# Reading an Antibody Interface on a Small DNA-Binding Protein

## The site and the starting antibody

A glutamate sits among small and greasy neighbors on a helical face of our target, a DNA-binding protein from Gammaproteobacteria. A binder must satisfy that lone charge while covering the oily surface around it. Everything below, structures and effects on binding alike, comes from computational prediction judged at the interface, not from measurement.

Target sequence: MSKDKWNLDLCGIALFAEMCGVTYDEAAQWAEDGTVPSIQMGCFRMINLARFRDDMDRGKTIFRAGGYGDD

Starting antibody, heavy-chain then light-chain: VH: QVQLQQPGTELVKPGASVKLSCKASGYTFTNHAIHWVKQRPGQGLEWIGHIFPLYDFINYNEKFKRMATLTVDKSSSTAYMQLSSLTSEDSAVYYCARRGDRGDNYFLYWGQGTSVTVSS VL: EIQMTQTTSSLSASLGDRVTISCRASQDINNYLNWYQQKPDGTVKLLIYYASNLHSGVPSRFSGSGSGTDYSLTISNLEQEDIATYFCQQSLNGIVTFGGGTKLEIK

The two are predicted to dock like this:
């Protein structure tokens, strides 16, 4: 098994912002208002990166507030 | 110390392709996007796009997506930009850049730039 | 996309002067505005982020101000090393745009 275990099905807000090239506040707003799929895990909100990628692979090109709920 | 290393010059014939490199050091390469920026002589800066190495997540400026291709080699911590079908309008300095830490939205680290000359 | 305009493309001043470089956005960018210095050799570095925050190691004679669509970079007590081109850049969203640059020369 590789030491580089990057099985990030869930992704923190800061890393997601870096990946998308947007501000932290913008990514946080997207998670809060359902523009992107996220999960509340205790006191942390995490991006559901697997679902985000799957939807893009299926051709989703428009992400709007309220498009996702909690996974 | 974060460093982005670029070769200084490339001389290319019209219609050819060139592959520019940006070797990163001093940080975990897969945790940060590499951005590419074009500057024609005496002109401003144009953002070309970015690549996030962990997932090969790529976003292009629409103006450049037909001629620029972004890739990475994670094993060598090197980002690449291939520019195809070059014309004299593509003669420019090309920078790679990385944002600061923790989702900062400014470009803190810059390569020295590669001067590409397309000579007819 | 958000367009950034620096109407002054070149500016001459004397050592010790106070100079102001302007930058205007095509829409309200809520202080998400950065300033960069490009030296004559092509070296680029960050000066100011979020309109007014001075980056670590940048001399205190540099300052940023403005809000909404109108922003300024001010250099007090101009020094020889300040010969450079200065760029603004909006950071409101993921589409990165830069101003056209203002080249500062010393008389």
């Amino acid at each position: 098994m590789s030491k580089d275990k990057w099985n990030l099905d869930l992704c923190g807000i800061a890393l997601f912002a870096e990946m998308c090239g947007v501000t932290y506040d913008e990514a946080a707003q997207w998670a809060e208002d359902g523009t992107v799929p996220s999960i509340q895990m205790g006191c942390f909100r995490m991006i559901n990166l697997a679902r985000f990628r799957d939807d893009m692979d299926r051709g989703k090109t428009i992400f709007r507030a309220g498009g996702y709920g909690d996974d | 110390q974060v460093q982005l290393q670029q070769p200084g010059t490339e001389l290319v014939k019209p219609g050819a392709s060139v592959k520019l490199s940006c070797k990163a050091s001093g940080y975990t390469f897969t945790n940060h996007a590499i951005h590419w920026v074009k500057q024609r002589p005496g002109q401003g800066l144009e953002w070309i796009g970015h690549i996030f190495p962990l997932y090969d997540f790529i976003n292009y400026n629409e103006k450049f997506k037909r001629m620029a291709t972004l890739t990475v080699d994670k094993s060598s911590s090197t980002a690449y930009m291939q520019l195809s079908s070059l014309t004299s309008e593509d003669s420019a300095v090309y920078y790679c850049a990385r944002r600061g830490d923790r989702g900062d939205n400014y470009f803190l680290y810059w390569g020295q730039g590669t001067s590409v000359t397309v000579s007819s | 996309e958000i367009q950034m305009t620096q109407t002054t493309s070149s500016l001459s001043a004397s050592l010790g002067d106070r100079v102001t470089i302007s930058c205007r956005a095509s829409q309200d960018i809520n202080n998400y505005l950065n300033w960069y210095q490009q030296k004559p050799d092509g070296t680029v570095k960050l000066l100011i982020y979020y309109a007014s925050n001075l980056h670590s190691g940048v001399p205190s004679r540099f300052s940023g101000s403005g809000s909404g669509t109108d922003y300024s970079l001010t250099i007090s007590n101009l020094e020889q090393e300040d010969i450079a081109t200065y760029f603004c850049q909006q950071s409101l969203n993921g589409i990165v745009t830069f101003g056209g640059g203002t080249k500062l020369e010393i008389k």

Numbering runs sequentially along each chain as shown. The glutamate is the target's E18, flanked by A14, L15, A17, M19 and C20. Nearby lie G21, V22, T23, Y24 and a second acid, E26; L49, F52, R53 and M56 complete the surface. The starting antibody has no predicted placement on the target that we can trust, so its first contacts are unknown. Try to guess each outcome before reading on.

## Heavy-chain CDR-H2, positions 50 and 57

The first mutant carries heavy-chain H50E, which replaces a histidine in CDR-H2 with an acid. What H50's side chain touches is unresolved. What H50E produces, where the target is concerned, is weaker binding, according to the prediction. The new pose is no more trustworthy, so the contacts cannot explain the result. Repulsion between E50 and the target's acids is only a possibility. H50 stays.

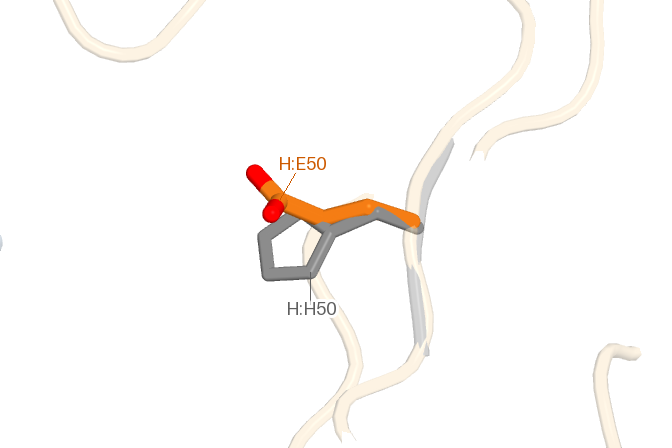
Heavy-chain H50E, with the old side chain in gray, the new one in orange and the target in blue; no target residue is close enough to be drawn. Here and below, any dashes link polar atoms that lie close in one sampled model; the text counts only contacts that most of the models share.

The next mutant carries heavy-chain F57Y, at the far end of the same loop. It keeps the aromatic ring and adds a hydroxyl; F57's contacts are also unresolved. The F57Y mutation is predicted to compromise affinity for the target. Again no reliable pose shows why, though the added polarity may be unwelcome. F57 stays.

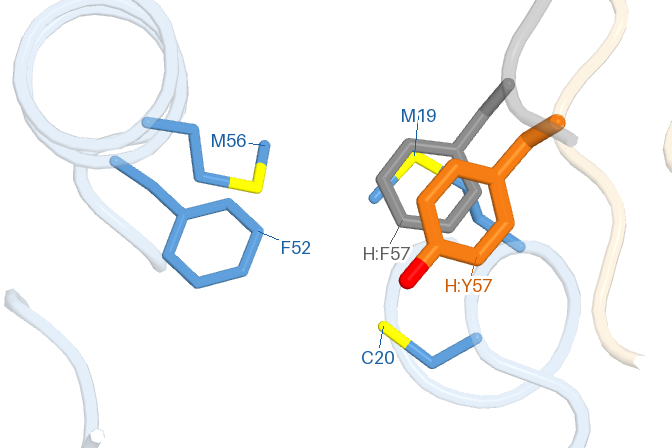
Heavy-chain F57Y, with target residues M19, C20, F52 and M56.

## Heavy-chain CDR-H2 meets CDR-H3

This mutant combines heavy-chain L54M in CDR-H2 with heavy-chain R102P in CDR-H3. Neither old residue has known contacts. The complex formed by the target and the binder bearing L54M and R102P is likely tighter than with the best design so far. A credible pose now appears: P102 rests against the target's A14 and E18, while M54 makes no lasting contact. A compact, nonpolar proline plausibly suits small A14, but the two mutations came together and the credit cannot be divided. Both are carried forward.

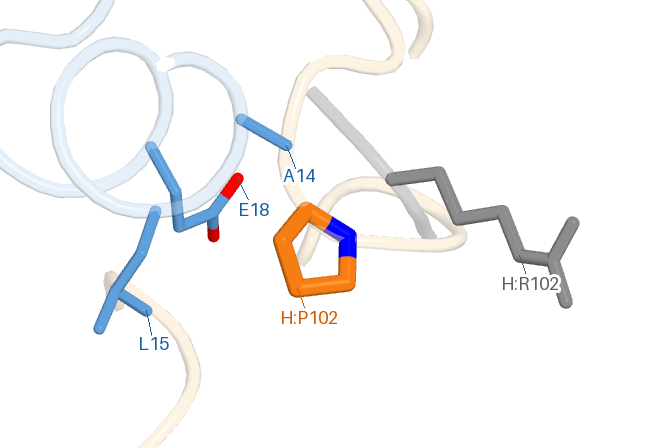
Heavy-chain R102P, with target residues A14, L15 and E18.

Now heavy-chain P102L and heavy-chain N105T are tried together. P102 covers A14 and E18, and N105 just grazes T23. The P102L and N105T variant is likely to bind the target about as well as the best design so far. L102 covers L15 and E18, T105 sits more firmly on T23, and heavy-chain M54 gains L15. Against that, heavy-chain G103 loses a backbone-to-backbone hydrogen bond with A14. Gains and losses may offset each other. Neither mutation is kept.

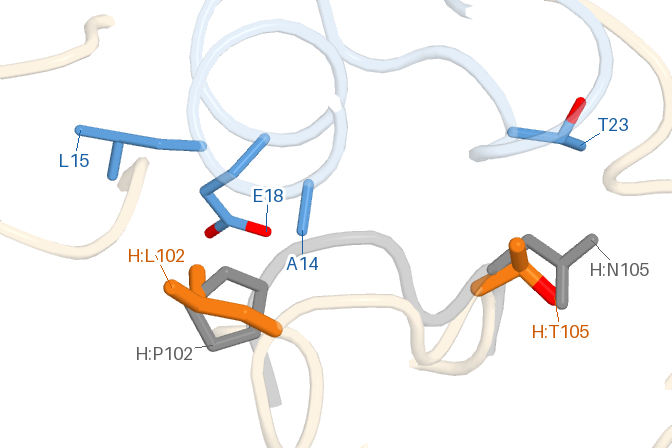
Heavy-chain P102L and N105T, with target residues A14, L15, E18 and T23.

## Heavy-chain positions 55, 52 and 33

Heavy-chain Y55M trades a CDR-H2 aromatic for a flexible, greasy chain. Y55 lies against the target's M19 and L49. The predicted effect of Y55M on binding, judged against the best design so far, is neutral. M55 covers the same two residues, although the G103 hydrogen bond with A14 disappears. Nonpolar surface seems to be enough here, with or without a ring. Y55 stays.

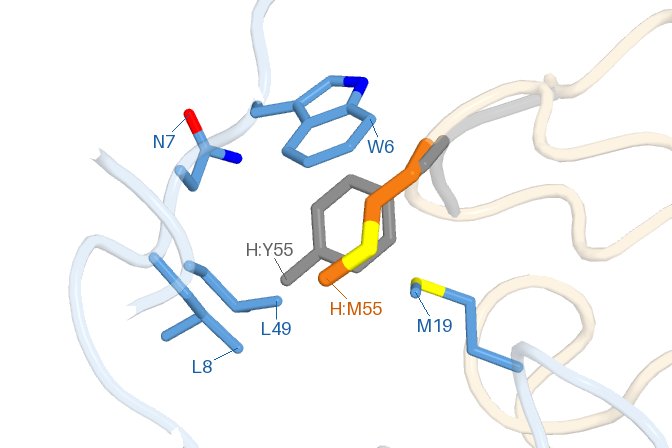
Heavy-chain Y55M, with target residues W6, N7, L8, M19 and L49.

Heavy-chain Y55E puts an acid at the same place, facing M19 and L49. Relative to the best design so far, Y55E seems to disfavor complex formation with the target, and the predicted loss is large. No dependable pose remains. A charged side chain probably finds no suitable partner in these two greasy residues. Y55 stays.

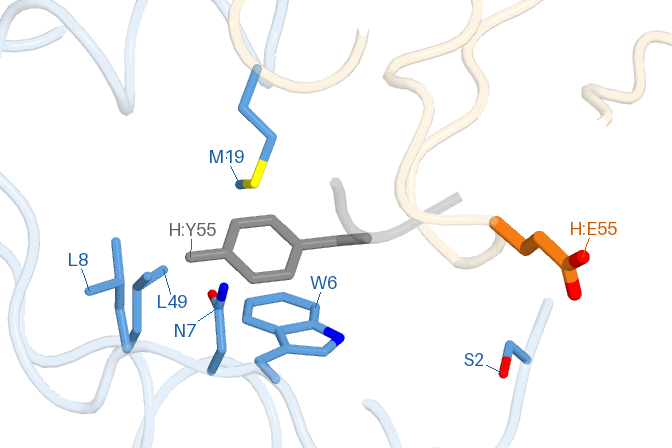
Heavy-chain Y55E, laid onto the earlier design's pose, with target residues S2, W6, N7, L8, M19 and L49.

Heavy-chain F52W enlarges a CDR-H2 ring. F52 lies against the target's L15, E18 and M19. What F52W produces, where the target is concerned, is much weaker binding, by prediction. The pose is no longer reliable. Tryptophan is still aromatic and greasy, so its extra bulk is the likelier problem. F52 stays.

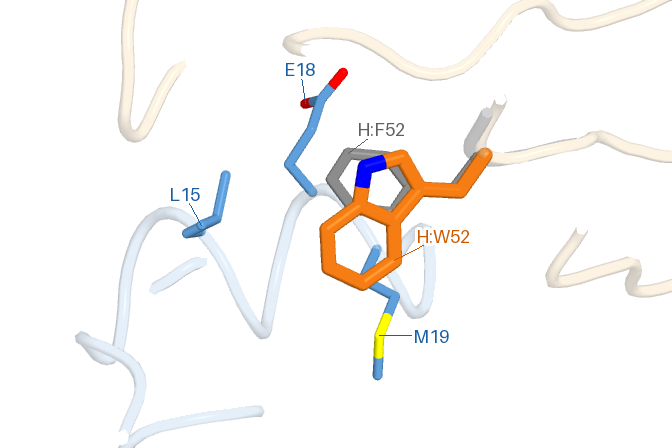
Heavy-chain F52W, laid onto the earlier design's pose, with target residues L15, E18 and M19.

The next mutant joins heavy-chain A33L in CDR-H1 to light-chain N93G in CDR-L3. The backbone of A33 hydrogen-bonds to the target's E18, and N93 brushes E26. The A33L and N93G mutations are predicted to compromise affinity for the target severely. No trustworthy pose survives. Leucine's added bulk beside E18 may be to blame, but the pair cannot be separated. Both old residues stay.

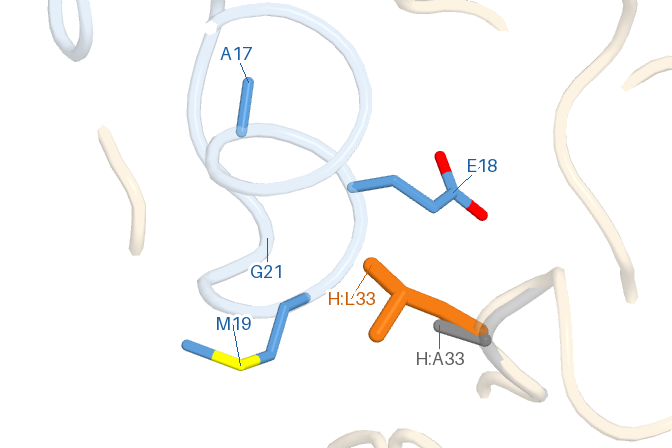
Heavy-chain A33L, laid onto the earlier design's pose, with target residues A17, E18, M19 and G21.

Heavy-chain F52S returns to the ring over L15, E18 and M19, this time replacing it with something small and polar. The complex formed by the target and the binder bearing F52S is likely far looser than with the best design so far. Once more the pose cannot be trusted. Serine offers too little greasy surface to replace the ring, which is the plausible reason. F52 stays.

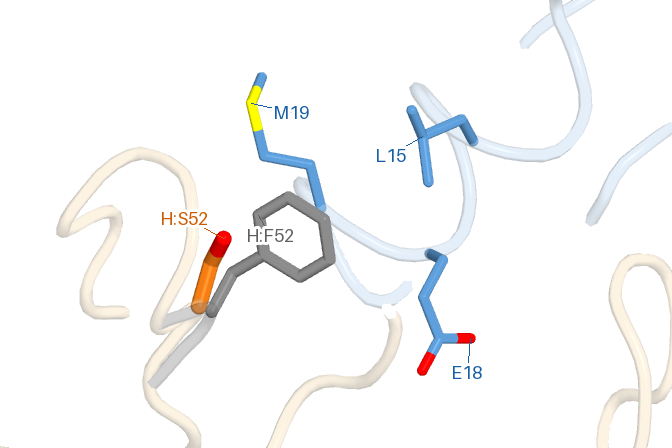
Heavy-chain F52S, laid onto the earlier design's pose, with target residues L15, E18 and M19.

## Light-chain CDR-L1 and the heavy-chain CDR-H3 tip

Light-chain Y32Q exchanges a CDR-L1 aromatic for a smaller polar chain. Y32 lies against the target's T23 and hydrogen-bonds to D25. The Y32Q variant is likely to bind the target more avidly than the best design so far. Q32 itself only skims T23 and E26. Elsewhere, heavy-chain M54 reaches L15, the backbone of light-chain N93 hydrogen-bonds to E26, and the backbone bond of heavy-chain G103 passes from A14 to Y24. Perhaps the smaller side chain lets the rest of the interface settle better. Q32 is carried forward.

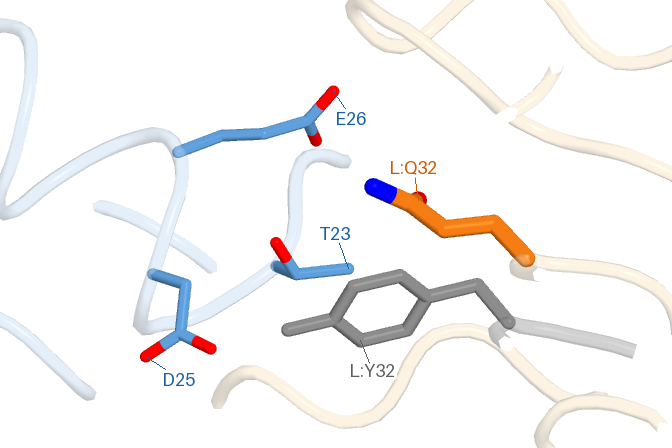
Light-chain Y32Q, with target residues T23, D25 and E26.

Heavy-chain P102E and heavy-chain G103W change two neighbors at the CDR-H3 tip. P102 covers A14 and E18; G103 shares its backbone hydrogen bond with Y24. The predicted effect of P102E and G103W on binding, judged against the best design so far, is a large reduction. No reliable pose is left. An acid near E18 invites repulsion, and tryptophan is far bulkier than glycine, but either change could be responsible. P102 and G103 stay.

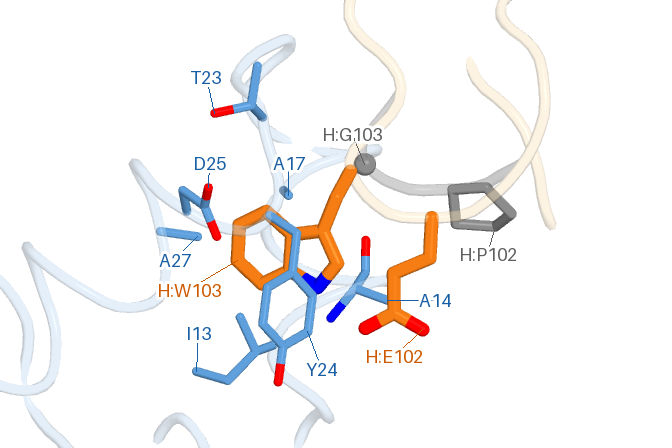
Heavy-chain P102E and G103W, laid onto the earlier design's pose, with target residues including A14, A17, T23, Y24 and D25.

## Heavy-chain CDR-H1 and CDR-H2 together

Heavy-chain A33G and heavy-chain Y55L revisit two positions at once. A33 offers its backbone hydrogen bond to E18, and Y55 covers M19 and L49. Relative to the best design so far, A33G and Y55L seem to leave complex formation with the target unaffected, as far as the prediction can tell. G33 keeps the bond to E18, as a backbone contact can without a side chain. L55 still covers M19 but leaves L49. Neither mutation is kept.

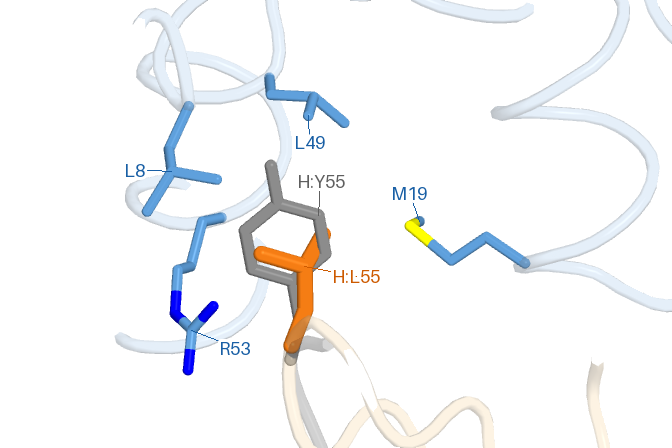
Heavy-chain Y55L, with target residues L8, M19, L49 and R53.

## Heavy-chain CDR-H3 and light-chain CDR-L3

Two glycines arrive together: heavy-chain N105G in CDR-H3 and light-chain S91G in CDR-L3. N105 now lies against the target's T23, while S91 only brushes E26. What N105G and S91G produce, where the target is concerned, is tighter binding, by prediction. G105 merely grazes T23, and G91 lightly touches G21 and E26. These contacts do not account for the gain, and its source within the pair is unknown. Both glycines are carried forward.

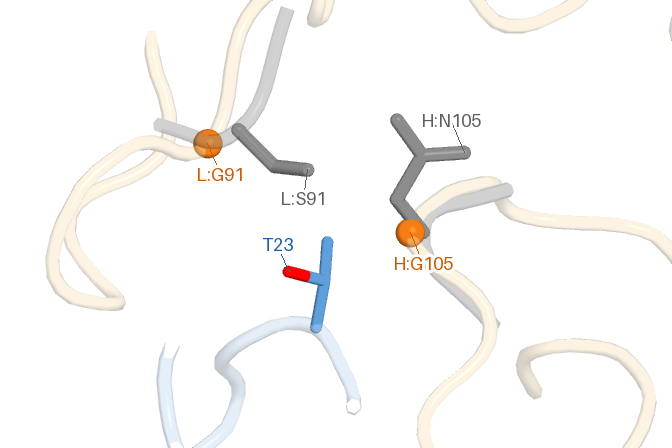
Heavy-chain N105G and light-chain S91G, with target residue T23.

Heavy-chain F52V now comes with light-chain G91R. F52 covers L15, E18 and M19; G91 has only its light touches on G21 and E26. The F52V and G91R mutations are predicted to compromise affinity for the target heavily. R91 forms a salt bridge with E26, yet V52 keeps only M19. Heavy-chain H50 loses C20, M54 loses L15 and Y55 loses L49. Valine's smaller surface probably matters, though G91R may contribute. Both old residues stay.

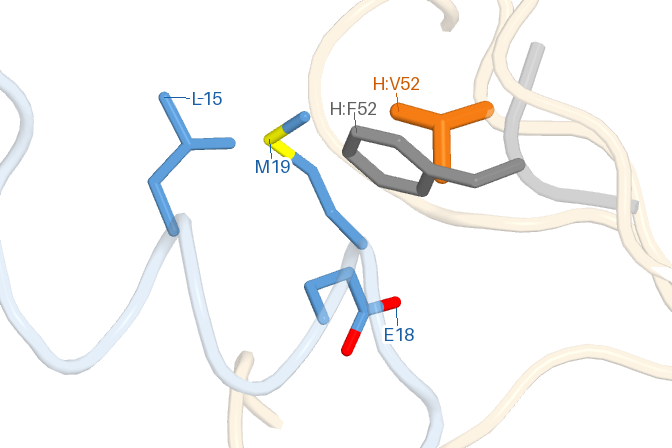
Heavy-chain F52V, with target residues L15, E18 and M19.

## Heavy-chain anchors and the light-chain edge

Heavy-chain F57T is paired with heavy-chain R99P in CDR-H3. F57 covers the target's M19 and M56. R99 forms a salt bridge with E18, lies against G21, and hydrogen-bonds through its side chain to the backbone of A17, G21 and V22. The complex formed by the target and the binder bearing F57T and R99P is likely far looser than with the best design so far. No credible pose remains. Proline has no charge with which to answer E18, a probable part of the loss, though F57T may share in it. F57 and R99 stay.

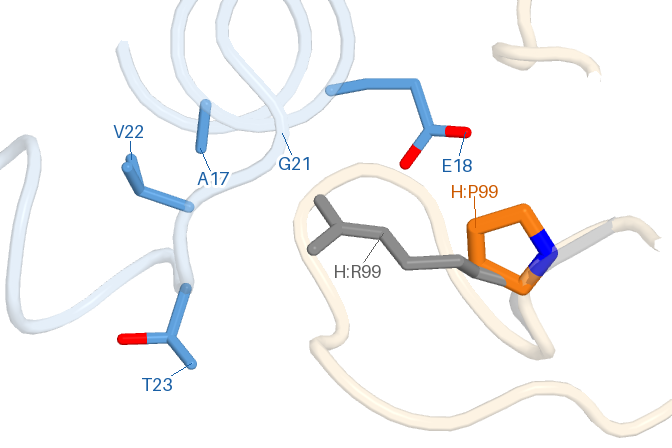
Heavy-chain R99P, laid onto the earlier design's pose, with target residues A17, E18, G21, V22 and T23.

Heavy-chain F52I accompanies heavy-chain P102Y. F52 covers L15, E18 and M19, and P102 covers A14 and E18. The F52I and P102Y variant is likely to bind the target far less avidly than the best design so far. The pose is again unreliable. Isoleucine is greasy but lacks the flat ring, and tyrosine is much larger than proline; the pair leaves the cause open. F52 and P102 stay.

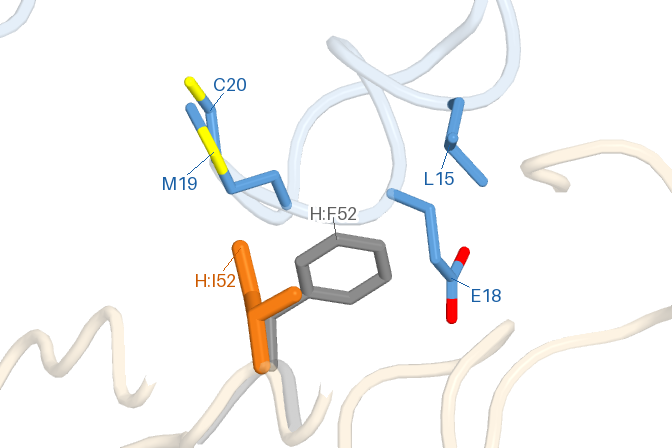
Heavy-chain F52I, laid onto the earlier design's pose, with target residues L15, E18, M19 and C20.

Heavy-chain F57M joins light-chain G91Q. F57 covers M19 and M56, and G91 brushes G21 and E26. The predicted effect of F57M and G91Q on binding, judged against the best design so far, is a large reduction. M57 holds the same two methionines, and heavy-chain N59 gains a side-chain hydrogen bond to the backbone of C20. Q91 only skims T23. Meanwhile M54 loses L15, and R99 loses both its salt bridge with E18 and its bond to the backbone of A17. Losing that charge pairing is a likely reason, whichever mutation sets it off. F57 and G91 stay.

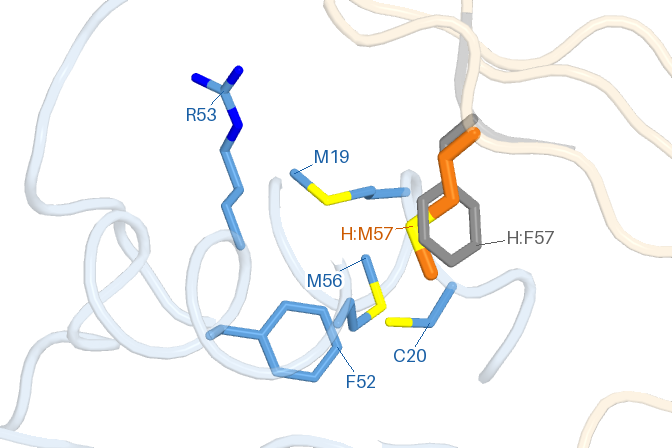
Heavy-chain F57M, with target residues M19, C20, F52, R53 and M56.

Heavy-chain F57Y returns, now with light-chain G91S, which restores the starting serine. F57 covers M19 and M56, and G91 has its light touches on G21 and E26. Relative to the best design so far, F57Y and G91S seem to disfavor complex formation with the target. Y57 keeps M19 but loses M56, and S91 just grazes T23. The hydroxyl may fit poorly in this greasy corner, though G91S could also contribute. Neither mutation is kept.

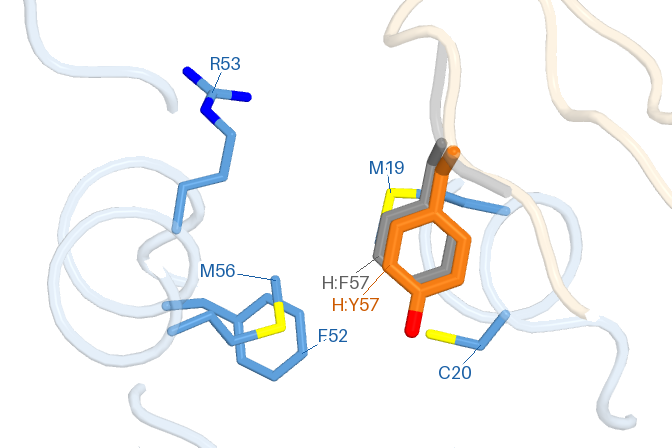
Heavy-chain F57Y, with target residues M19, C20, F52, R53 and M56.

## The assembled interface

The overall best is the design carrying heavy-chain L54M, R102P and N105G with light-chain Y32Q and S91G. It is predicted to bind far better than the starting antibody, and its modelled pose is one we can trust as a prediction.

Final antibody, heavy-chain then light-chain: VH: QVQLQQPGTELVKPGASVKLSCKASGYTFTNHAIHWVKQRPGQGLEWIGHIFPMYDFINYNEKFKRMATLTVDKSSSTAYMQLSSLTSEDSAVYYCARRGDPGDGYFLYWGQGTSVTVSS VL: EIQMTQTTSSLSASLGDRVTISCRASQDINNQLNWYQQKPDGTVKLLIYYASNLHSGVPSRFSGSGSGTDYSLTISNLEQEDIATYFCQQGLNGIVTFGGGTKLEIK

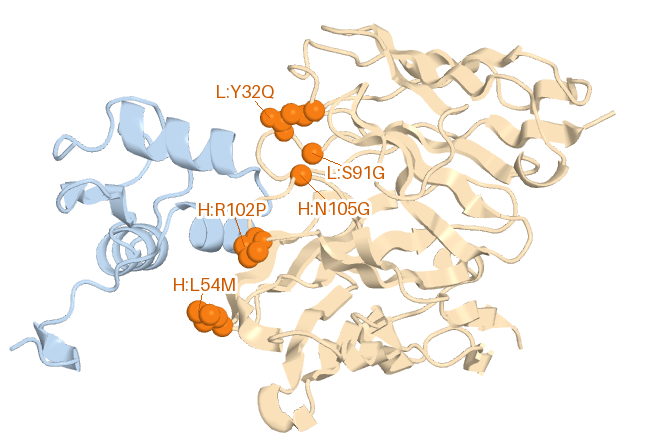
The whole final complex, with the target in pale blue, the binder in pale orange and the side chains that differ from the start as orange spheres.

## What this target wants from a binder

The predictions favor a greasy heavy-chain CDR-H2 laid over the target's L15, M19, L49 and M56. Position 52 is the strictest: phenylalanine is favored, and every replacement tried, larger or smaller, comes with a large predicted loss, though valine and isoleucine were tested only in pairs. Position 57 also favors phenylalanine, with tyrosine weaker both alone and in a pair. Position 55 is more forgiving: tyrosine, methionine and, in a pair, leucine all serve, but glutamate does not.

E18 calls for a positive charge, and heavy-chain R99 supplies it. Keeping that arginine is sensible, although its only replacement came alongside F57T. H50 is also worth keeping: in the final model its side chain hydrogen-bonds to the backbone of M19 and lies against C20, and the acid tried there is predicted to be weaker.

Beside A14, position 102 accepts proline or, in a pair, leucine; glutamate and tyrosine appear only in pairs that fare badly. At position 33, a small residue preserves the backbone bond to E18, while leucine is suspect.

On the light chain, glutamine is favored over tyrosine at position 32. Glycine at 91 belongs to a favorable pair, and arginine, glutamine and serine there all appear in weaker ones, so its own share remains uncertain. The R91 mutant adds a caution: a new salt bridge at the edge, here with E26, does not make up for a damaged greasy core. Above all, the predictions advise against placing acids over the greasy surface or changing the ring at position 52.